The target was a colicin D immunity protein domain-containing protein from Mycobacteriales.

Target sequence: MTHQNNAEPQGLTLYEDILRRFISGEIDAPTFESEYLTTFKSEKTRFGPPVFDLLDALFADVDDYVADAQLRAEAGGLDDEQLRQRASATYRRLFTER

Starting nanobody, numbered sequentially along the chain: QVQLQESGGGLVQPGGSLRLSCAASGFTFRSSPMSWVRQAPGEGREWVSDISRRGKFTFYADSVKGRFTIARDNVKNTLYLLMDSLKSDDTAVYYCARRINYEKGPLDSIDHWGQGTQVTVSS

Structure prediction before any mutation:
Amino acid sequence: MTHQNNAEPQGLTLYEDILRRFISGEIDAPTFESEYLTTFKSEKTRFGPPVFDLLDALFADVDDYVADAQLRAEAGGLDDEQLRQRASATYRRLFTER
Amino acid sequence: QVQLQESGGGLVQPGGSLRLSCAASGFTFRSSPMSWVRQAPGEGREWVSDISRRGKFTFYADSVKGRFTIARDNVKNTLYLLMDSLKSDDTAVYYCARRINYEKGPLDSIDHWGQGTQVTVSS
Repeated sequence: MTHQNNAEPQGLTLYEDILRRFISGEIDAPTFESEYLTTFKSEKTRFGPPVFDLLDALFADVDDYVADAQLRAEAGGLDDEQLRQRASATYRRLFTER
Repeated sequence: QVQLQESGGGLVQPGGSLRLSCAASGFTFRSSPMSWVRQAPGEGREWVSDISRRGKFTFYADSVKGRFTIARDNVKNTLYLLMDSLKSDDTAVYYCARRINYEKGPLDSIDHWGQGTQVTVSS
């Protein structure tokens, strides 16, 4: 029987770093989008439901992000600051709220 | 009830192309990530491709990268799989599938399956 990895929160370290850098403005929204997608896509850790649900919901928000204002006006979606607000809420729930 | 109806399968020569379609109804199609999964004779189901709700992100099994393209039309509620450079190893029943989330693990998060459409690549 294959055992899913649940021994260490080190998988969350990458997410913490990416989120903090985006929230602080160190990286912009398109860069955050790329890094989050890469990390989420290659994730090997099987997180429990509370953590997984937060990461999955944020991935859905990243999918809703539309950088180009013209396309966003036509198709809807999140702008840079709405995405930052979603990232900030996710960071708070994962790393500061207990 | 959730309904997923695949079409577009058939017999094709190696190197040929096919476009599969999946008509979706009974749920809010644009709100669900979707998958294509295939099953060759005598084998288990093999994940082929995923697409995000908006279609912005696509994912492919290594065996089909560069040859297959997943797409969706959220106005027509239709999922597509464009298959190019087909090989005999691509012979399978292809299933349209609805995902509940983006979890890694190709089949873990599928909650509804279509009936399947047969693709046969004759050598």

All structures and binding outcomes here were computed, and none was measured in an experiment.

The first mutant changed the binder's Phe59 to Met in CDR2 and Tyr102 to Arg in CDR3. Binder Phe59 had rested against the target's Leu37, Lys41 and its own Phe59. Tyr102 had touched target Phe40, Phe59 and Ala60, with a backbone hydrogen bond to Asp56. The pair was predicted to be a setback. No reliable bound structure emerged, perhaps because a largely nonpolar patch had lost two aromatic partners and been offered a charge.

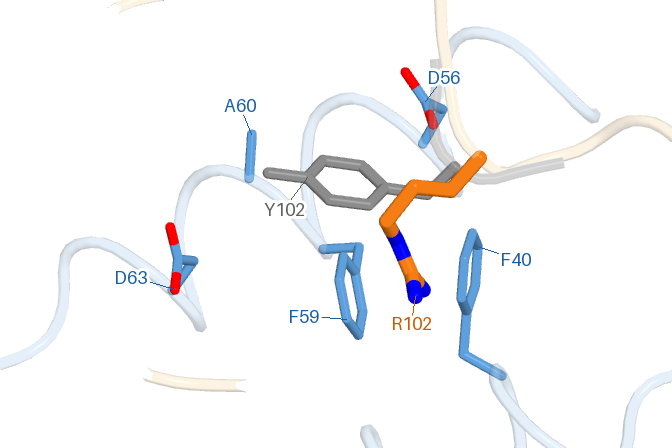
Tyr102 to Arg, overlaid on the earlier pose near target Phe40, Phe59 and Ala60, with the old side chain gray, the new one orange and target residues blue. Only one of the repeated predictions is pictured each time, with dashes for its possible hydrogen bonds; only those that persist from model to model count as bonds in the text.

Next came Asn101 to Arg, at a CDR3 position that leaned on target Phe52. Predicted binding resembled that of the working design, so Asn stayed. Arginine kept the Phe52 contact and added a salt bridge to target Asp53, which may have only repaid the cost of taking the charges out of water.

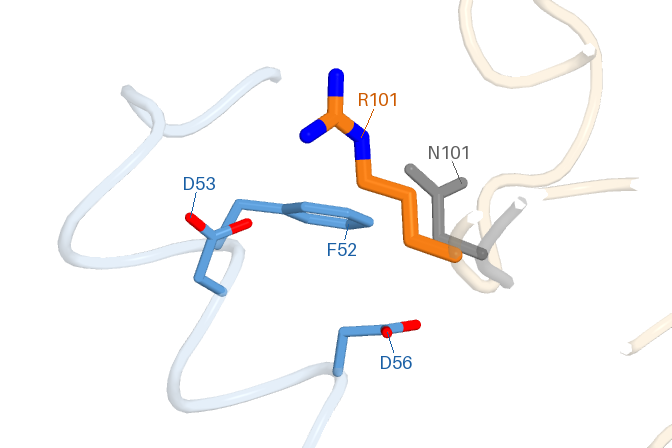
Asn101 to Arg beside target Phe52, Asp53 and Asp56.

The third mutant combined Ser52 to His and Phe59 to Asp in CDR2 with Glu103 to Tyr and Lys104 to Gln in CDR3. Ser52 had hydrogen-bonded to target Asp63, and Phe59 had covered the target's Leu37 patch. Glu103 had paired with target Arg46 and touched Phe52, while Lys104 had bonded to the backbone of target Lys41. With these substitutions, modelled affinity slipped. The binder could not be placed with confidence. A carboxylate facing nonpolar surface was one plausible cause.

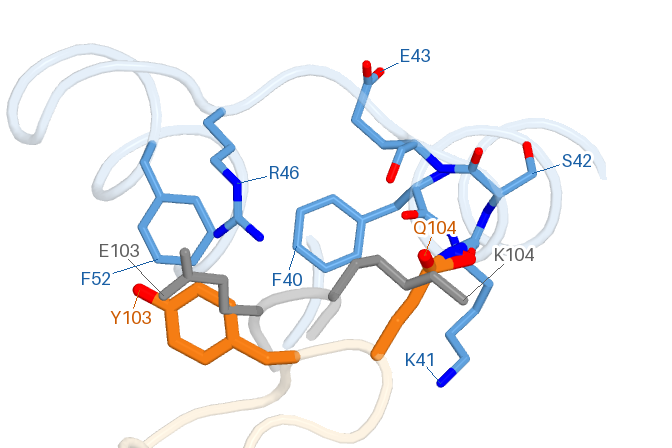
Lys104 to Gln and Glu103 to Tyr near target Lys41, Arg46 and Phe52.

Another mutant carried Lys56 to Arg and Phe57 to Met in CDR2, plus Tyr102 to Ile and Glu103 to Met. Lys56 had formed a salt bridge with target Glu33 and hydrogen bonds to the target backbone at Val62 and Tyr65. Phe57 had nestled among target Glu33, Leu37, Phe59, Val62 and Asp63, while the CDR3 pair had reached target Phe40 and Arg46. The model said this set greatly weakened the interface. No dependable pose resulted, and the damage could not be assigned to any one substitution.

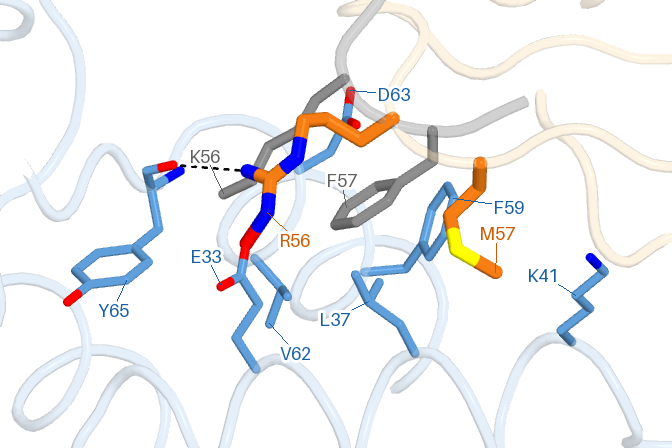
Phe57 to Met and Lys56 to Arg among target Glu33, Leu37, Val62 and Tyr65.

Ser52 to Asn and Phe59 to Leu altered the binder's partners for target Asp63 and the Leu37 patch. Together they were likely a large setback, by the model's estimate. The binding geometry was uncertain. Leucine may have been a poor substitute for a flat ring, or asparagine may have fitted badly beside Asp63.

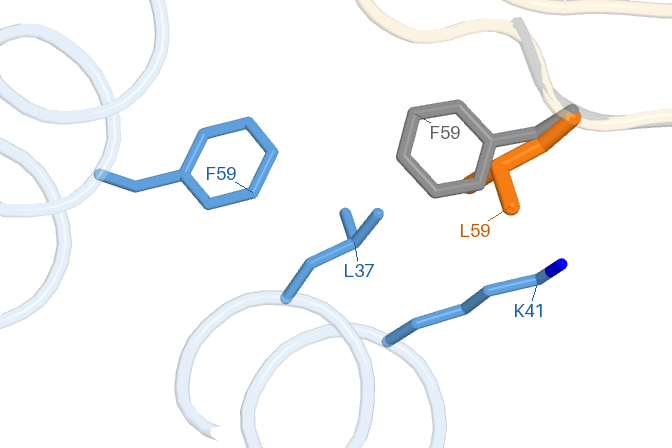
Binder Phe59 to Leu, overlaid on the earlier pose by target Leu37, Lys41 and Phe59.

Arg54 to Asn was paired with Tyr102 to Arg. From CDR2, Arg54 had made a salt bridge to target Asp64 and hydrogen bonds with Asp63 and Ala75, while Tyr102 had lain against the target's Phe40 and Phe59. Predicted binding trailed far behind that of the working design. There was no trustworthy pose, but giving up both an ion pair and aromatic packing could explain the loss.

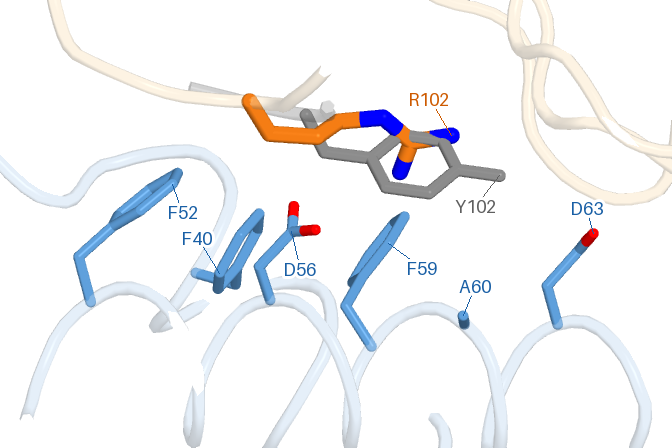
Tyr102 to Arg, overlaid on the earlier pose near target Phe40, Asp56 and Phe59.

Ser52 to Thr and Arg53 to Gly changed adjacent CDR2 residues that both hydrogen-bonded to target Asp63, Arg53 through its backbone. Predicted affinity climbed sharply, and this mutant became the working design. Both bonds survived, Thr52 also touched target Phe59, and binder Arg54 gained contact with target Val66. Threonine's extra methyl group may have filled a small gap, and glycine may have let the loop settle, though their contributions were not separated.

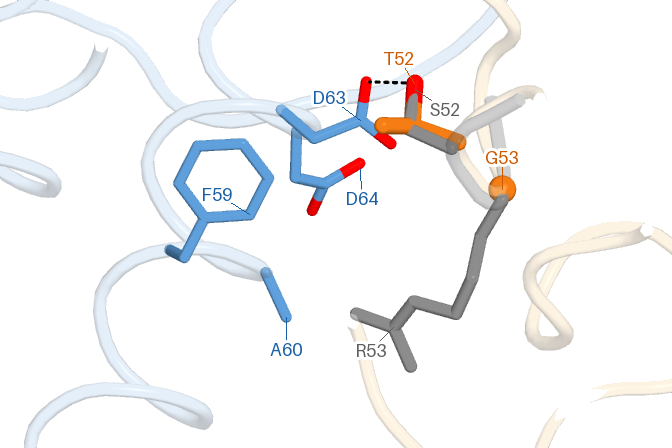
Ser52 to Thr and Arg53 to Gly beside target Phe59, Asp63 and Asp64.

Lys56 to Asn was then made alone, replacing the side chain that reached target Glu33, Val62 and Tyr65. According to the model, it weakened the interface severely. No convincing complex was found. Asparagine, short and neutral, probably could not supply lysine's salt bridge or reach the same backbone groups.

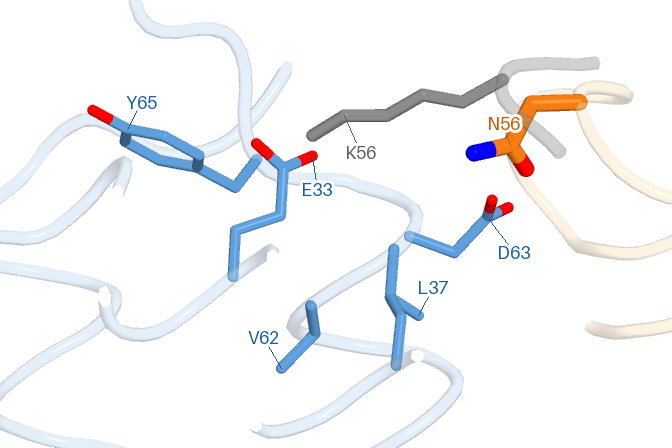
Lys56 to Asn near target Glu33, Val62 and Tyr65.

Glu103 to Arg reversed the charge of a CDR3 residue that by now touched only target Phe52. It was predicted to be an improvement and was carried forward. Arg103 lay against both Phe52 and target Arg46, despite the latter's like charge. Arginines can stack on one another, so the added packing may have outweighed the repulsion.

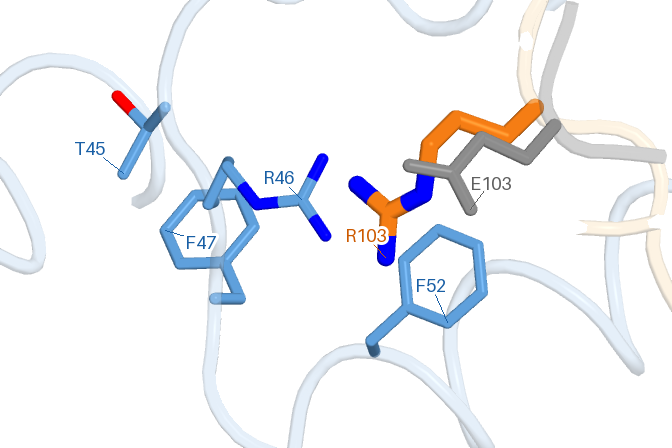
Glu103 to Arg beside target Arg46, Phe47 and Phe52.

Gly53 to Gln put a side chain back where the binder's backbone bonded to target Asp63. Computed binding fell short of the working design's. The hydrogen bond remained, so the contacts did not explain the result, although the loop may have preferred glycine's flexibility.

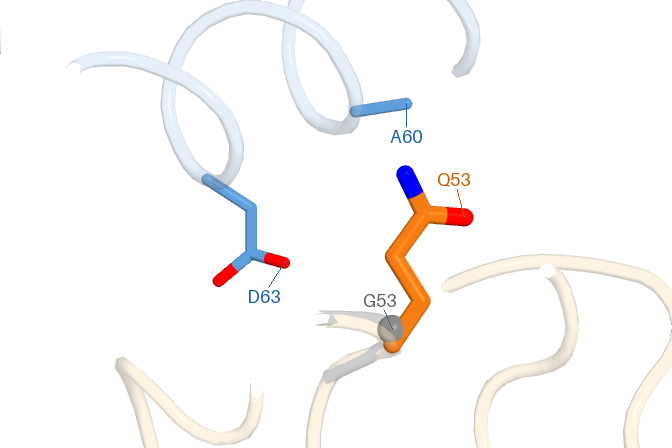
Gly53 to Gln near target Ala60 and Asp63.

Arg54 to Ile replaced a residue that engaged target Asp63, Asp64, Val66 and Ala75. Expected affinity slipped. Isoleucine retained only the packing and backbone bond with Asp63, which suggested that arginine's length and charge were needed for the other contacts.

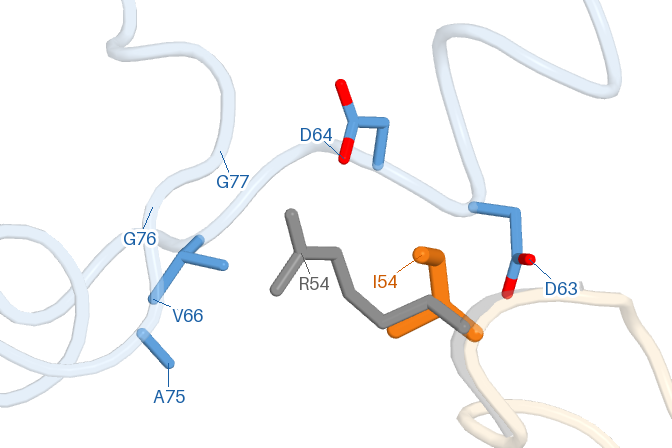
Arg54 to Ile among target Asp63, Asp64, Val66 and Ala75.

The next mutant joined Lys56 to Leu with Phe59 to Tyr, at the binder positions facing target Glu33 and, for the ring, Leu37 and Lys41. The model indicated a much weaker interface. It offered no reliable pose. Losing lysine's polar contacts could have been enough, as Lys56 to Asn had suggested, so tyrosine's effect stayed unclear.

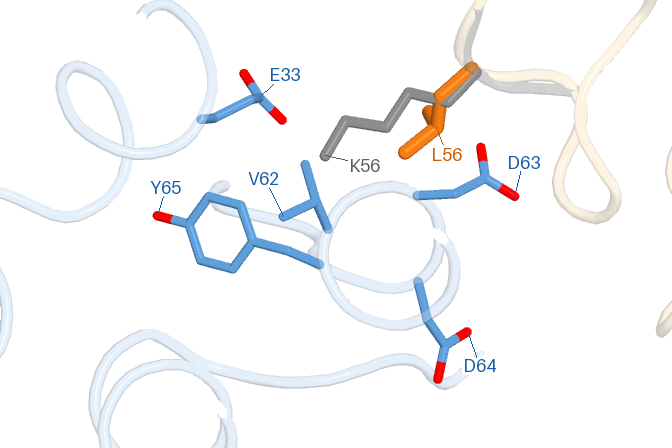
Lys56 to Leu, overlaid on the earlier pose by target Glu33, Val62 and Tyr65.

Gly55 to Ala in CDR2 came with Asn101 to His. Gly55 had only grazed target Asp63, and Asn101 had touched target Phe52. The prediction was a major setback. His101 kept that contact and added a hydrogen bond to target Asp56, but binder Phe57 lost its packing against target Glu33, Val62 and Asp63. Alanine, still scarcely touching the target, may have distorted the CDR2 turn, although histidine could not be ruled out.

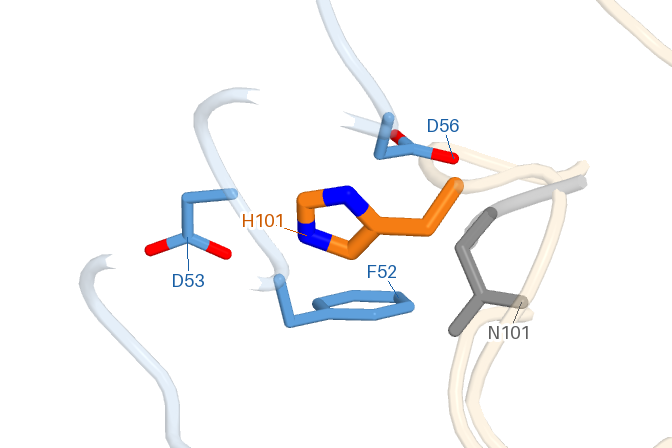
Asn101 to His beside target Phe52, Asp53 and Asp56.

Arg54 to Ser and Phe59 to Tyr changed the binder's salt-bridge partner for target Asp64 and its ring against target Leu37 and Lys41. Modelled binding lagged far behind that of the working design. The pose was unresolved. Serine presumably forfeited arginine's reach and charge, and tyrosine's hydroxyl may have added a penalty.

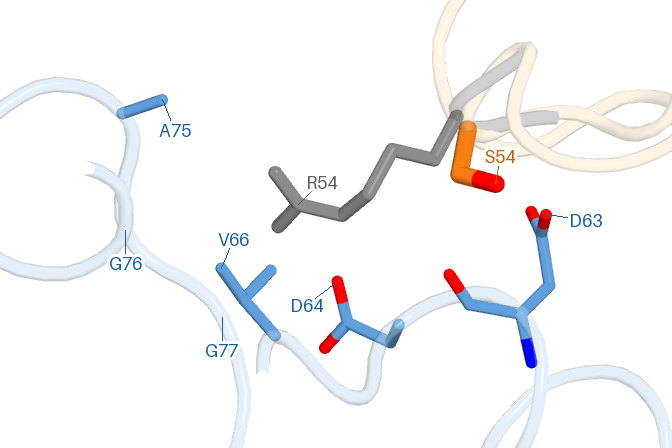
Arg54 to Ser, overlaid on the earlier pose near target Asp64, Val66 and Ala75.

Gly53 to Gln was next combined with Tyr102 to Met, Lys104 to Ile and Pro106 to Asp in CDR3. Gly53 had bonded to target Asp63, and Tyr102 had contacted target Phe40, Lys41, Asp56, Phe59 and Ala60. Lys104 by now only brushed target Lys41, and Pro106 had no consistent partner. Predicted affinity climbed, and all four substitutions entered the working design.

Asp106 formed a salt bridge with target Arg46, and Ile104 rested on target Lys41. Met102 still touched target Phe40 and Phe59 and bonded to Asp56, while Gln53 kept its backbone bond. Elsewhere, binder Phe59 regained contact with target Phe59, Arg103 bonded to the backbone of target Phe47, and Arg54 lost packing against target Asp64 while keeping the salt bridge. Since Gln53 alone had been unfavorable, the gain probably came from the CDR3 substitutions as a group.

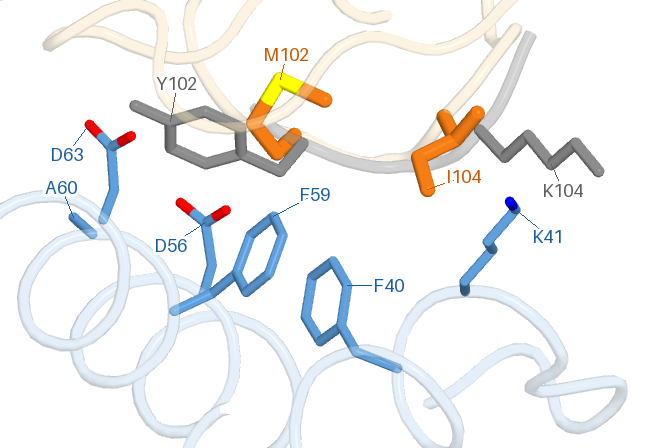
Tyr102 to Met and Lys104 to Ile near target Phe40, Lys41, Asp56 and Phe59.

Lys56 to Phe, Phe57 to Val, Asn101 to Arg and Arg103 to Gln were made together. The CDR2 pair had held the surface around target Glu33 and Val62, both CDR3 residues had touched target Phe52, and Arg103 had also reached target Arg46 and Phe47. The model said the interface was greatly weakened. No credible pose remained. Arg101 had earlier been neutral, so suspicion fell on the others, especially the loss of Lys56.

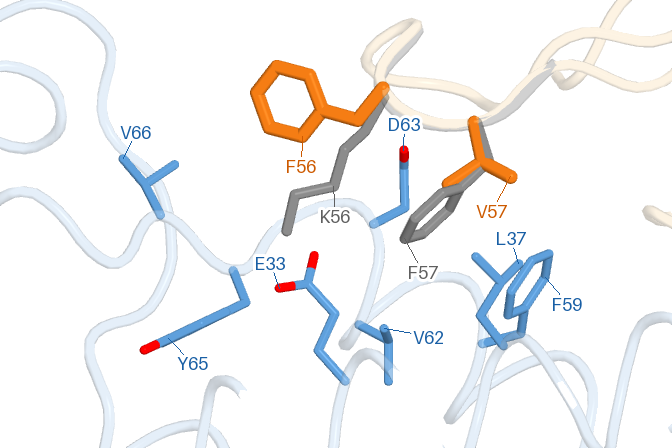
Phe57 to Val and Lys56 to Phe, overlaid on the earlier pose among target Glu33, Leu37, Val62 and Tyr65.

Lys56 to Asn with Arg103 to Gln removed the binder's positive charges beside target Glu33 and Arg46. This pair was judged by the model a likely setback. Asn56 bonded only to target Asp63, leaving Glu33, Val62 and Tyr65 behind, and Gln103 touched only target Phe52. Binder Arg54 shifted its packing from target Val66 to Asp64. Both shorter side chains seemed to lack the necessary reach.

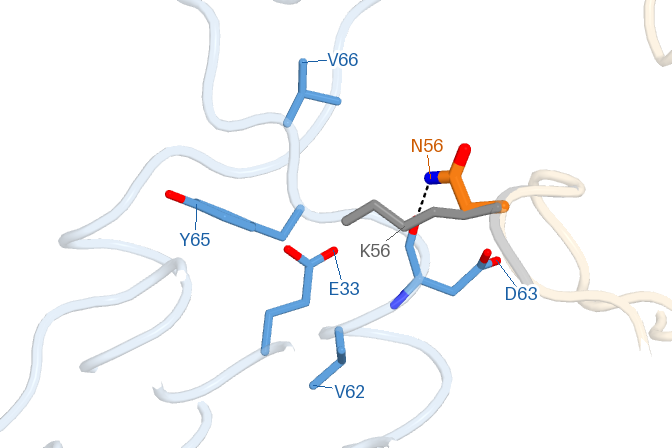
Lys56 to Asn beside target Glu33, Val62, Asp63 and Tyr65.

The best design overall carried Ser52 to Thr, Arg53 to Gln, Tyr102 to Met, Glu103 to Arg, Lys104 to Ile and Pro106 to Asp. It was predicted to bind far better than the starting nanobody, with a confidently modelled interface.

Final sequence: QVQLQESGGGLVQPGGSLRLSCAASGFTFRSSPMSWVRQAPGEGREWVSDITQRGKFTFYADSVKGRFTIARDNVKNTLYLLMDSLKSDDTAVYYCARRINMRIGDLDSIDHWGQGTQVTVSS

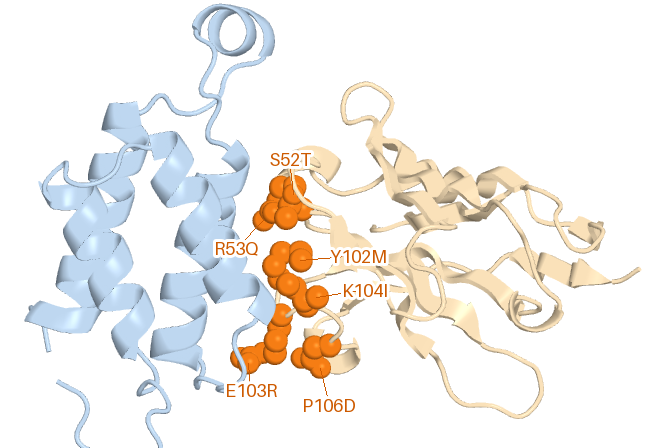
The final complex, with the target pale blue, the binder pale orange and side chains that differ from the start as orange spheres.

The predictions favored a CDR2 gathered around target Asp63, with long, positive side chains on either side: Arg54 for target Asp64, and Lys56 for target Glu33 and the nearby backbone. Single substitutions at each lowered predicted binding. They also favored a small hydroxyl-bearing residue, Thr, at binder position 52, Gly at 55, and Phe at 57 and 59 over the target's Leu37 patch, although that evidence came from combined substitutions. Position 53 bonded through its backbone, and Gly outperformed Gln in the only direct comparison.

In CDR3, the predictions favored Arg103 against target Arg46 and Phe52 and, as a set, nonpolar Met102 on target Phe40 and Phe59, Ile104 along target Lys41, and acidic Asp106 opposite target Arg46. They argued against shortening or neutralizing Arg54 or Lys56 and, less directly, against replacing Gly55 or the CDR2 phenylalanines or putting Arg at 102. An added polar contact at position 101 was not enough to raise predicted affinity.